Side-chain choices in a nanobody against an immunity 53 family protein

The binder covers a patch of beta strands and neighbouring loops, where aromatic side chains lie among charged and polar ones. The target is an immunity 53 family protein from Alteromonadales, possibly just one domain of it. Nothing here is measured: every structure and every effect on binding is a model's prediction.

Target sequence: MSNIVEIQEWFLSQCDEDWEHSYGIKIETLDNPGWRIEIDLSETLLENAVFEPVQLDYESDNNWLTCFVEDNKFKCACGPTMLDKGFELFLKWSKGI

Starting binder, a nanobody of 116 residues: QVQLQESGGGLVQAGGSLRLSCVASGRISSSNQMVWFRQAPGKERKFVAAILLEQTMYAESVKGRFTISRDNAKNTVHLQMNSLKPEDTAVYYCHSLDFDDAKQYWGKGTQVTVSS

Folding the sequences together gives this model.
């Protein structure tokens, strides 16, 4: 199963006619170039779960990534080829709680 | 807006040590990634070390010799450089990525010269 399908399933699992009116997932481009991912964790099973921050491969303009949790959000910024890796890190974390 | 100012560069003999500092204008949070890069004359800028929260990362060429640290109370990031080699000679730049506005910030650089 692809990571995008699993992200869709995770998002759907949070939807209870209330959560999705206040919270959600944001994915957008960066001018570096790259991607930014923000996933709201408030009122999910991941609220207050510990995420060990990740930094990868800053020796390449295309293959860098940084992920951390702050303010009840999973936050990832990455190079243009690393969007799927960002999803993978979130999904692996969400399944291991 | 973040403005970065490096200091602590200079001339040092091979095997010596230097401590670089990077002071940020305004408060930087531990969740802002701070990075040191260096650029030798006529060469591309290269990664040296990064810190995010308490996690650190180093280029292979400096592992075991350089240490990055952060003092959030002083809005300062340090690079302790030990066992310096002539190939460490470069201008060292401090860099920050602000996640919230997705903007990069660069200092003006500080020169490190290692003589044999």
């Amino acid at each position: 199963m692809s990571n995008i399908v699993e992200i869709q399933e995770w998002f759907l699992s949070q939807c209870d006619e209330d959560w999705e009116h206040s919270y959600g997932i944001k994915i957008e481009t960066l001018d570096n170039p790259g991607w930014r991912i923000e996933i709201d964790l408030s009122e999910t099973l991941l609220e207050n779960a510990v995420f060990e921050p990740v930094q990868l491969d800053y020796e390449s303009d295309n293959n860098w990534l940084t992920c951390f949790v702050e303010d009840n959000k999973f936050k990832c910024a990455c190079g243009p080829t690393m969007l799927d890796k960002g999803f993978e890190l979130f999904l692996k974390w969400s399944k291991g709680i | 807006q973040v403005q970065l100012q490096e200091s602590g560069g200079g001339l040092v003999q091979a095997g010596g040590s230097l401590r670089l500092s990077c002071v940020a204008s305004g408060r930087i949070s531990s969740s802002n990634q701070m990075v040191w890069f260096r650029q030798a004359p006529g060469k591309e800028r290269k990664f040296v070390a990064a810190i995010l929260l308490e996690q650190t990362m180093y280029a292979e060429s400096v592992k075991g010799r350089f240490t990055i640290s952060r003092d959030n109370a002083k809005n300062t990031v340090h690079l302790q450089m030990n066992s310096l080699k002539p190939e460490d000679t470069a201008v060292y730049y401090c860099h920050s990525l602000d996640f919230d506005d997705a903007k990069q910030y660069w200092g003006k650089g500080t020169q490190v010269t290692v003589s044999s």

Numbering runs sequentially along each chain rather than following an antibody scheme. Substitutions are always in the binder. Each trial is compared with the parent sequence, meaning the best design up to that point.

Trial 1. The substitutions are Q55S in CDR2 and F99Y, D101T and K103Y in CDR3. Binder Gln55 contacts target Pro53 and Gln55, and Phe99 lies against target Arg36, Glu38, Phe68 and Lys75 through Ala77. Asp101 has no lasting partner, and Lys103 grazes target Asp31. For this variant, predicted affinity rises, and it becomes the parent sequence. Tyr99 keeps most of the ring packing and adds a hydrogen bond to target Glu38. Tyr103 bonds to target Asp31 and rests on Asn32, Ser55 bonds to target Glu52, and Thr101 makes only slight contact. The new hydroxyls plausibly suit these acidic partners, though no single substitution can be credited.

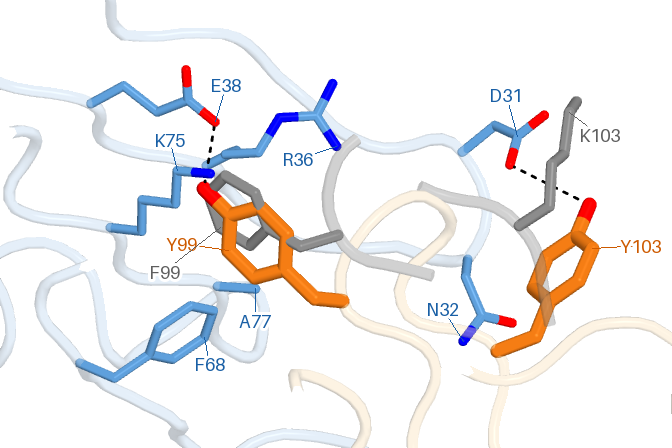
F99Y and K103Y near target Asp31, Asn32, Arg36, Glu38 and Phe68, with old side chains gray, new ones orange and target residues blue. Only one of the repeated predictions is pictured each time, with dashes for its possible hydrogen bonds; the text counts only contacts that most of the models share.

Trial 2. S30N replaces a CDR1 serine that just brushes target Glu70. The result is likely on par with the parent sequence, which is retained. Asn30 finds no stable partner, suggesting that this position contributes little, and small contact gains elsewhere bring no net benefit.

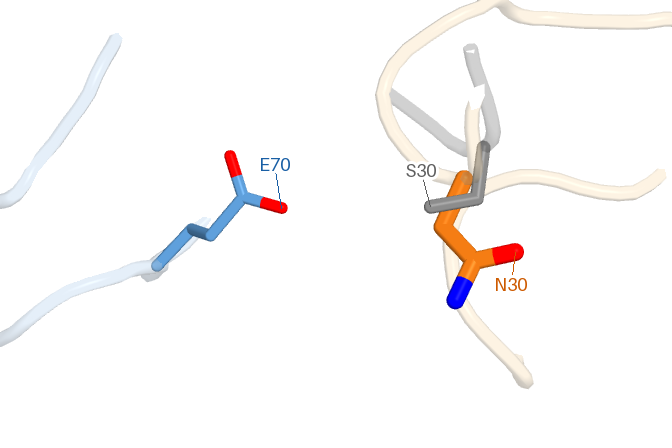
S30N and target Glu70.

Trial 3. A102G removes the methyl group of a CDR3 alanine that rests on target Trp64 and hydrogen-bonds through its backbone to target Asn32. With A102G, the modelled hold on the target tightens, and the substitution is carried forward. Gly102 gives up the Trp64 contact but keeps the bond, while binder Thr101 gains a backbone bond to target Asn32 and Tyr103 settles against target Asp31. Glycine allows backbone angles that other residues disfavor, which may let the two loops fit more closely.

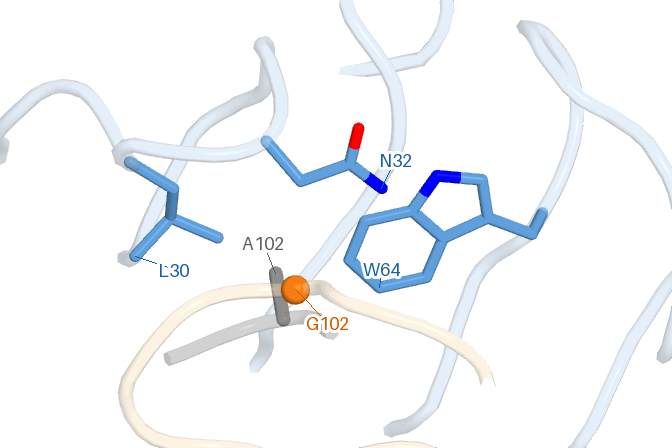
A102G with target Leu30, Asn32 and Trp64.

Trial 4. L52N, L97Y, Y99H and G102M come together. Binder Leu52, in CDR2, touches target Pro53, Gln55 and Phe68, and Leu97, in CDR3, touches target Trp64 and Thr66. Tyr99 lies on the strands and Gly102 bonds to target Asn32. This binder is predicted to bind far more weakly than the parent sequence, and is dropped. The model cannot place it reliably, so there are no new contacts to read. Disturbing several packing sites at once probably undoes the fit.

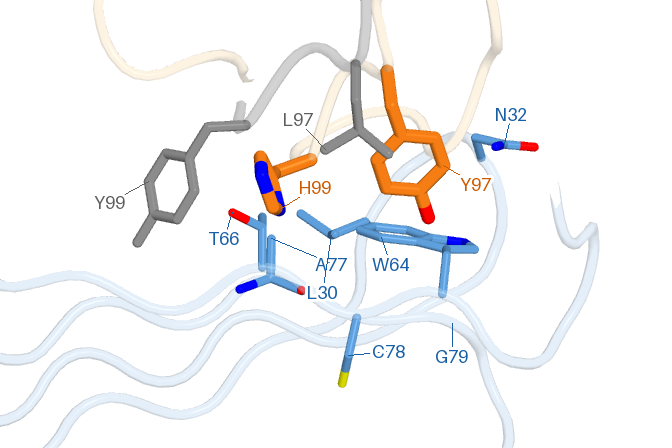
Y99H and L97Y, overlaid on the parent's pose, near target Trp64, Thr66 and Ala77.

Trial 5. M57K alters a CDR2 residue that skims target Gln55 and Tyr58, and Q104M alters a CDR3 residue bonded to the backbone of target Ser60. For the double variant, computed affinity rises, and both substitutions are kept. Lys57 hydrogen-bonds to the backbone of target Pro53, and Met104 leans on target Trp64. An amine suits a backbone carbonyl and methionine suits an aromatic ring, so either could account for the gain.

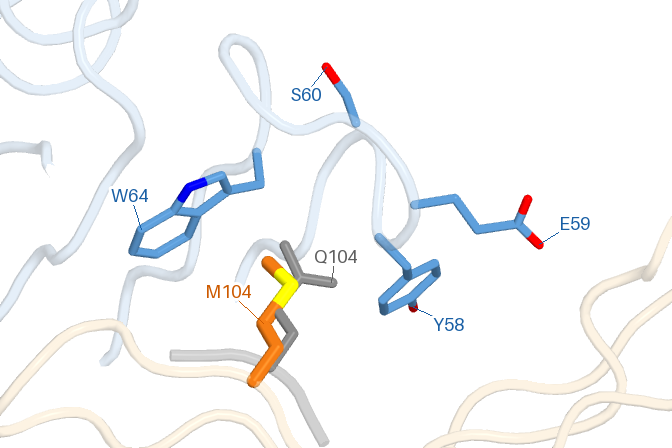
Q104M with target Tyr58, Glu59, Ser60 and Trp64.

Trial 6. D98Y and D100E replace two CDR3 aspartates. Asp98 has no regular target partner, and Asp100 bonds through its backbone to target Arg36. The pair likely gives a binder equal to the parent sequence, and is not adopted. Tyr98 remains unengaged, while Glu100 keeps the backbone bond and adds a salt bridge to Arg36. Exposed salt bridges often yield little, because both charges are already well hydrated.

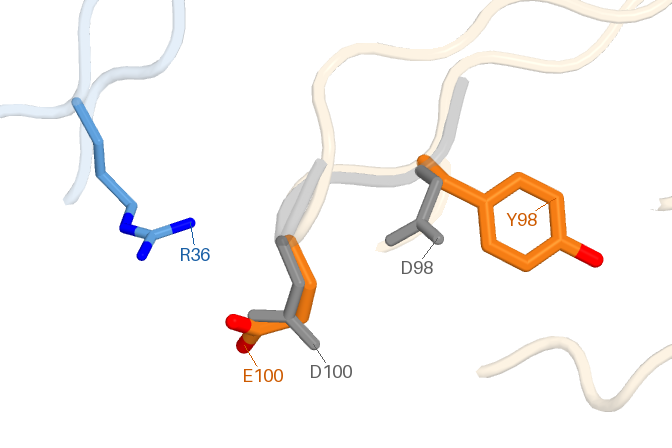
D100E and D98Y with target Arg36.

Trial 7. The substitutions are L52Y, L53W, Y99F and D100F. Both CDR2 leucines rest on target Phe68, Tyr99 bonds to target Glu38, and Asp100 bonds to target Arg36. With these changes, the predicted hold loosens greatly, so the parent sequence stays. Tyr52 shifts to target Phe68 and Glu70, Trp53 hardly reaches the target, and binder Ser31 and Gln33 lose their contacts with target Phe68 and Gln55, respectively. Phe99 still packs but cannot bond to Glu38, while Phe100 keeps its backbone bond. The larger rings may crowd CDR2, though the causes cannot be separated.

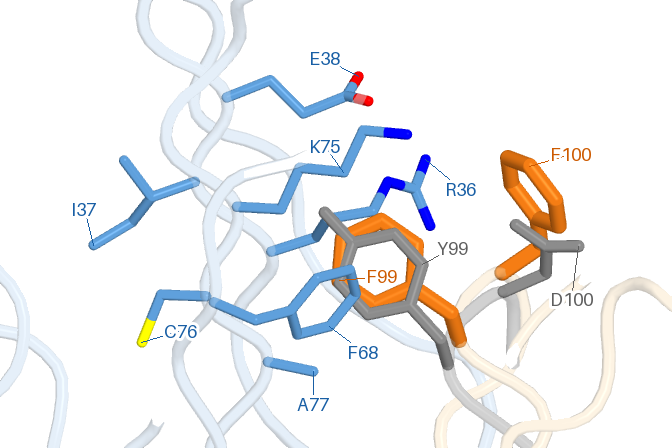
Y99F and D100F with target Arg36, Glu38, Phe68 and Lys75.

Trial 8. D100E now comes alone, lengthening the residue whose backbone bonds to target Arg36. This binder is expected to bind about as strongly as the parent sequence, which keeps Asp100. The salt bridge to Arg36 forms again, so a new charge pair need not mean a better design.

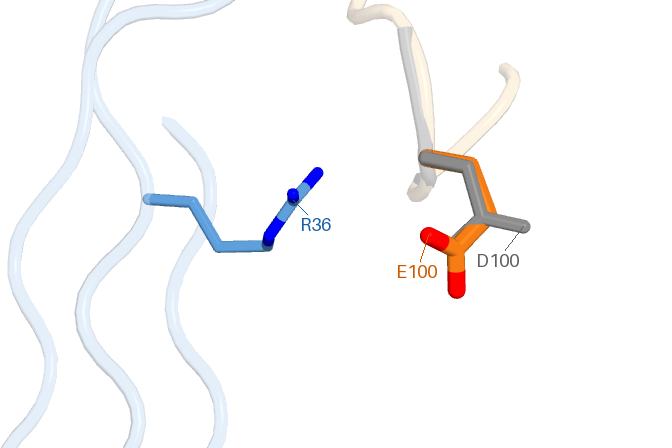
D100E beside target Arg36.

Trial 9. D98Y also comes alone, at a CDR3 position with no persistent target contact. Predicted affinity stays level, and the parent sequence is unchanged. The tyrosine engages nothing either, which probably explains why such different side chains are interchangeable here.

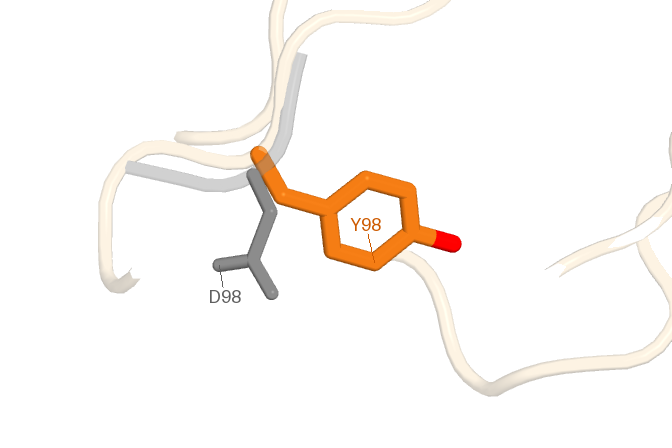
D98Y, with no target residue near enough to be drawn.

Trial 10. Y99R, D100G, G102P and Y103L rewrite much of CDR3. The old residues supply the ring on the target's strands, backbone bonds to target Arg36 and Asn32, and contacts with target Asp31. The outcome is likely a much poorer binder, and it is discarded. No dependable binding pose emerges. Arginine would bring positive charge near target Arg36 and Lys75, and proline restricts the backbone and lacks an amide hydrogen, but these are only possible causes.

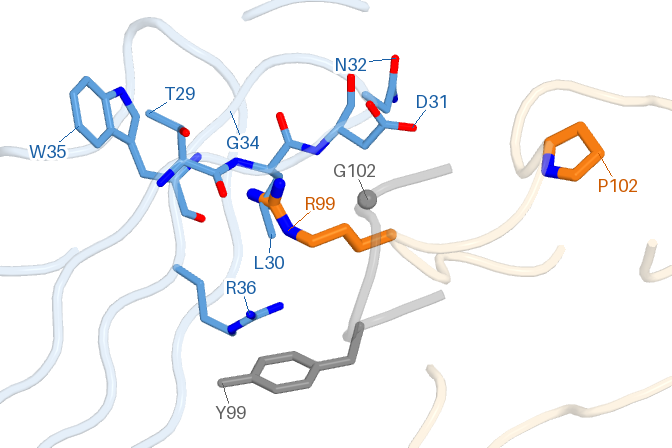
Y99R and G102P, overlaid on the parent's pose, near target Leu30, Asp31, Asn32 and Arg36.

Trial 11. S30N and N32D in CDR1 join D98Y and Y103I in CDR3. Binder Ser30 grazes target Glu70, binder Asn32 and Asp98 have no firm partners, and Tyr103 bonds to target Asp31 and packs against it and target Asn32. With this set, the modelled hold tightens, and all four substitutions enter the parent sequence. Ile103 retains only the packing on target Asn32, the other three gain nothing, and Tyr99 loses touch with target Cys76. The contacts do not explain the improvement. S30N and D98Y are each neutral in earlier trials, which points tentatively to N32D, Y103I or the combination.

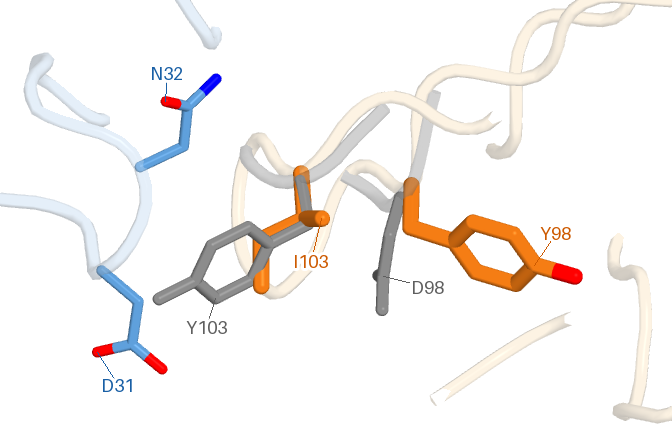
Y103I and D98Y with target Asp31 and Asn32.

Trial 12. I103R puts a positive charge in place of the isoleucine resting on target Asn32. This binder is predicted to match the parent sequence, so Ile103 stays. Arg103 preserves the packing and forms a salt bridge with target Asp31. As at position 100, the cost of shedding water may cancel the attraction.

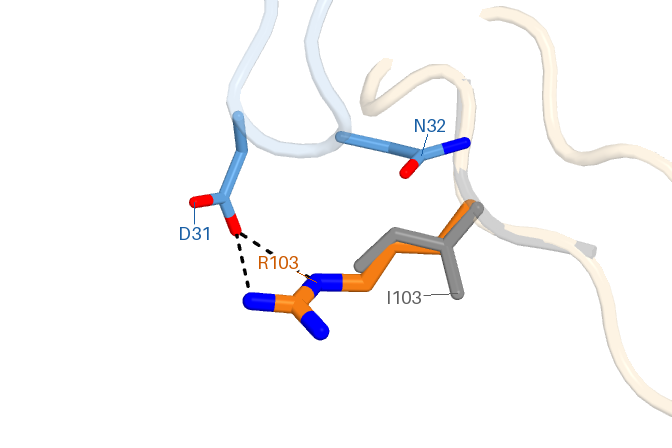
I103R with target Asp31 and Asn32.

Trial 13. L52Y alone replaces the leucine lying on target Gln55 and Phe68. For this variant, computed affinity falls sharply, and Leu52 is retained. Tyr52 touches target Pro53 and Gln55 but leaves Phe68. Binder Ser55 comes off target Pro53, and Leu97 comes off target Thr66. The ring seems unable to fit the leucine's space without displacing other parts of the interface.

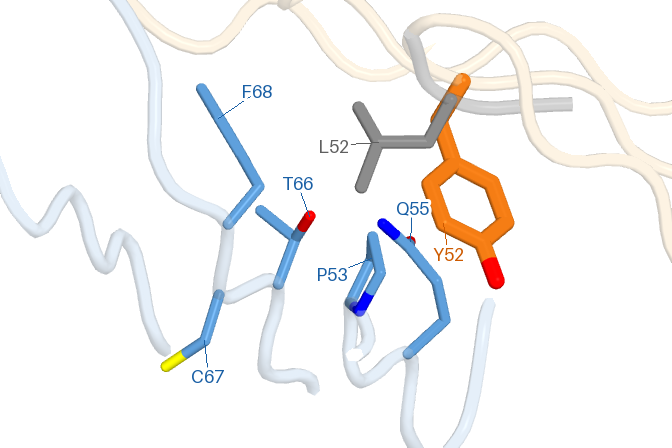
L52Y with target Pro53, Gln55, Thr66 and Phe68.

Trial 14. The substitutions are N30A, L52E, K57R and G102S. Binder Asn30 is marginally in contact with target Glu70, and Leu52 sits on target Gln55 and Phe68. Lys57 bonds to the backbone of target Pro53, and Gly102 to target Asn32. The variant is likely far inferior to the parent sequence and is set aside. Its placement is too uncertain to assign contacts. A carboxylate against Phe68 is a reasonable suspect, though the other changes may contribute.

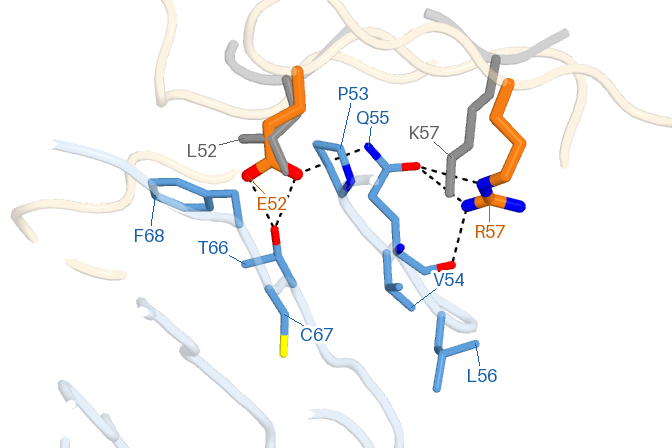
L52E and K57R near target Pro53, Gln55 and Phe68.

Trial 15. N30D, I51R, L52F and Y99H are combined. Binder Asn30 and Ile51 lightly touch target Glu70 and Gln55, respectively, Leu52 packs on target Gln55 and Phe68, and Tyr99 spans the strands to bond with target Glu38. The predicted hold loosens markedly, and nothing is carried forward. Asp30 and Arg51 have no steady partners, and Phe52 extends to target Thr66. His99 also moves toward Thr66, abandoning target Arg36, Glu38 and Lys75, and the salt bridge from binder Arg45 to target Glu59 disappears. Both the bulkier residue at 52 and the smaller ring at 99 may be responsible.

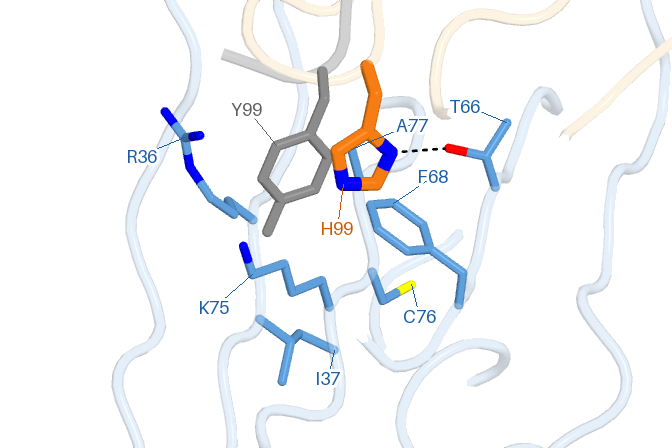
Y99H with target Arg36, Thr66, Phe68, Lys75 and Ala77.

Trial 16. L52G removes the side chain lying on target Gln55 and Phe68, and I103L reshapes the one on target Asn32. This binder is expected to bind more weakly than the parent sequence, which stands. Leu103 packs as isoleucine does, but Gly52 makes no lasting contact. Nearby hydrogen bonds rearrange, and binder Arg45 and Leu97 lose target Glu59 and Thr66, respectively. The vacated space at 52 is the likelier cause.

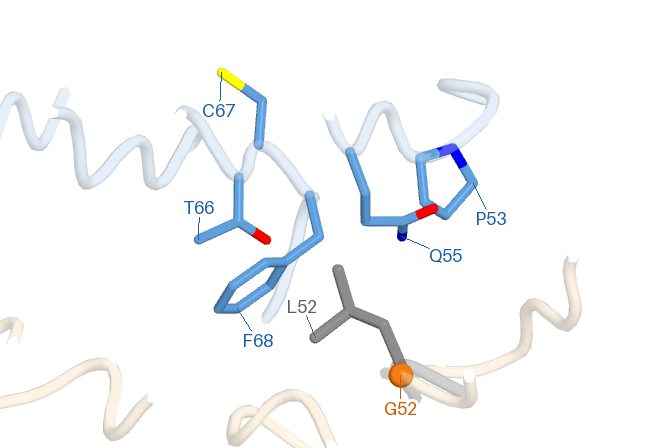
L52G with target Pro53, Gln55, Thr66 and Phe68.

Trial 17. L53Y and L97W enlarge the leucine on target Phe68 and the leucine on target Trp64 and Thr66. For this variant, predicted affinity falls steeply, and both leucines stay. Tyr53 adds packing on target Pro53 and a bond to Glu70, while Trp97 trades target Thr66 for Ala77. However, binder Val35 and Phe37 lose contact with target Tyr58 and Glu59, respectively. The added bulk may tilt the nanobody's body away from that loop.

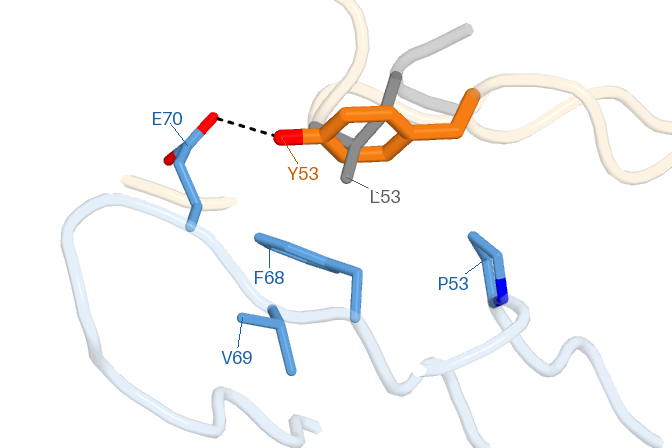
L53Y with target Pro53, Phe68, Val69 and Glu70.

Trial 18. L52W places the largest aromatic side chain where leucine meets target Gln55 and Phe68. It likely makes a far poorer binder than the parent sequence, and is not kept. Trp52 spreads over target Pro53 through Gln55 and Thr66 through Phe68, yet binder Arg45, Ala50 and Ser55 lose target Glu59, Tyr58 and Pro53, respectively. As with tyrosine, the ring appears to act as a wedge, so broader local contact costs the overall fit.

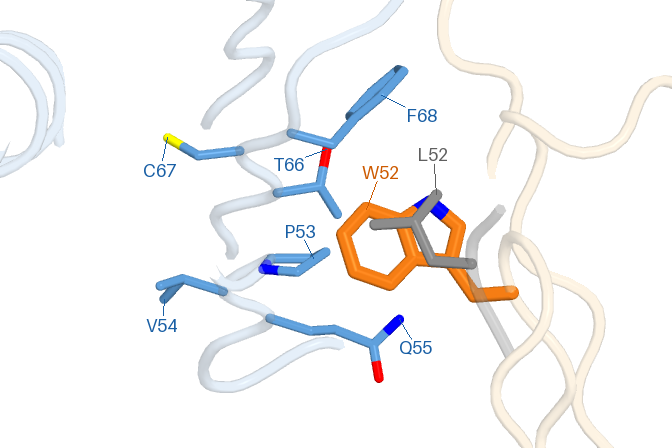
L52W with target Pro53, Val54, Gln55, Thr66, Cys67 and Phe68.

The best design is the one from trial 11. It is predicted to bind far better than the starting nanobody, with a confidently modelled interface, and carries S30N, N32D, Q55S, M57K, D98Y, F99Y, D101T, A102G, K103I and Q104M.

Final sequence: QVQLQESGGGLVQAGGSLRLSCVASGRISNSDQMVWFRQAPGKERKFVAAILLESTKYAESVKGRFTISRDNAKNTVHLQMNSLKPEDTAVYYCHSLYYDTGIMYWGKGTQVTVSS

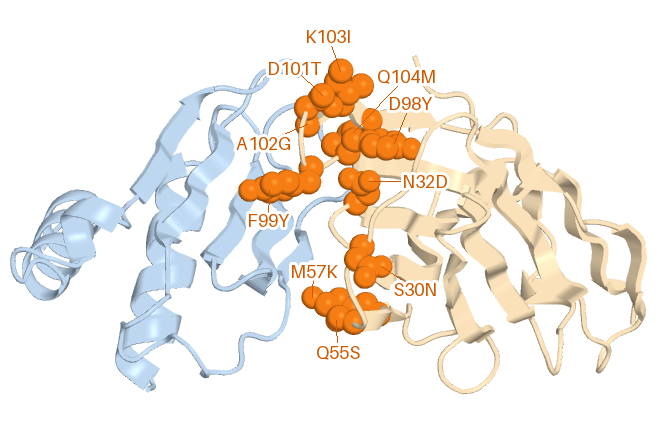
The whole final complex, with the target pale blue, the binder pale orange and side chains that differ from the start as orange spheres.

Against this target, the predictions favor a medium-sized hydrophobic side chain at binder position 52, on target Gln55 and Phe68. Tyrosine and tryptophan each do great harm there alone, and every other variant that replaces this leucine also fares worse. The leucines at 53 and 97 look worth keeping too, although they change only alongside other residues. Tyrosine suits position 99, with its ring on the strands and its hydroxyl at target Glu38.

Along the target loop bearing Asp31 and Asn32, the predictions favor backbone hydrogen bonding and glycine at binder position 102. Lys57 and Met104 help as a pair, meeting the backbone of target Pro53 and the ring of Trp64. Binder positions 30 and 98 tolerate the changes tried alone, and extra salt bridges from 100 or 103 bring no predicted gain. Above all, avoid bulk that gains local contacts while pulling binder Val35, Phe37, Arg45 or Ala50 away from target Tyr58 and Glu59.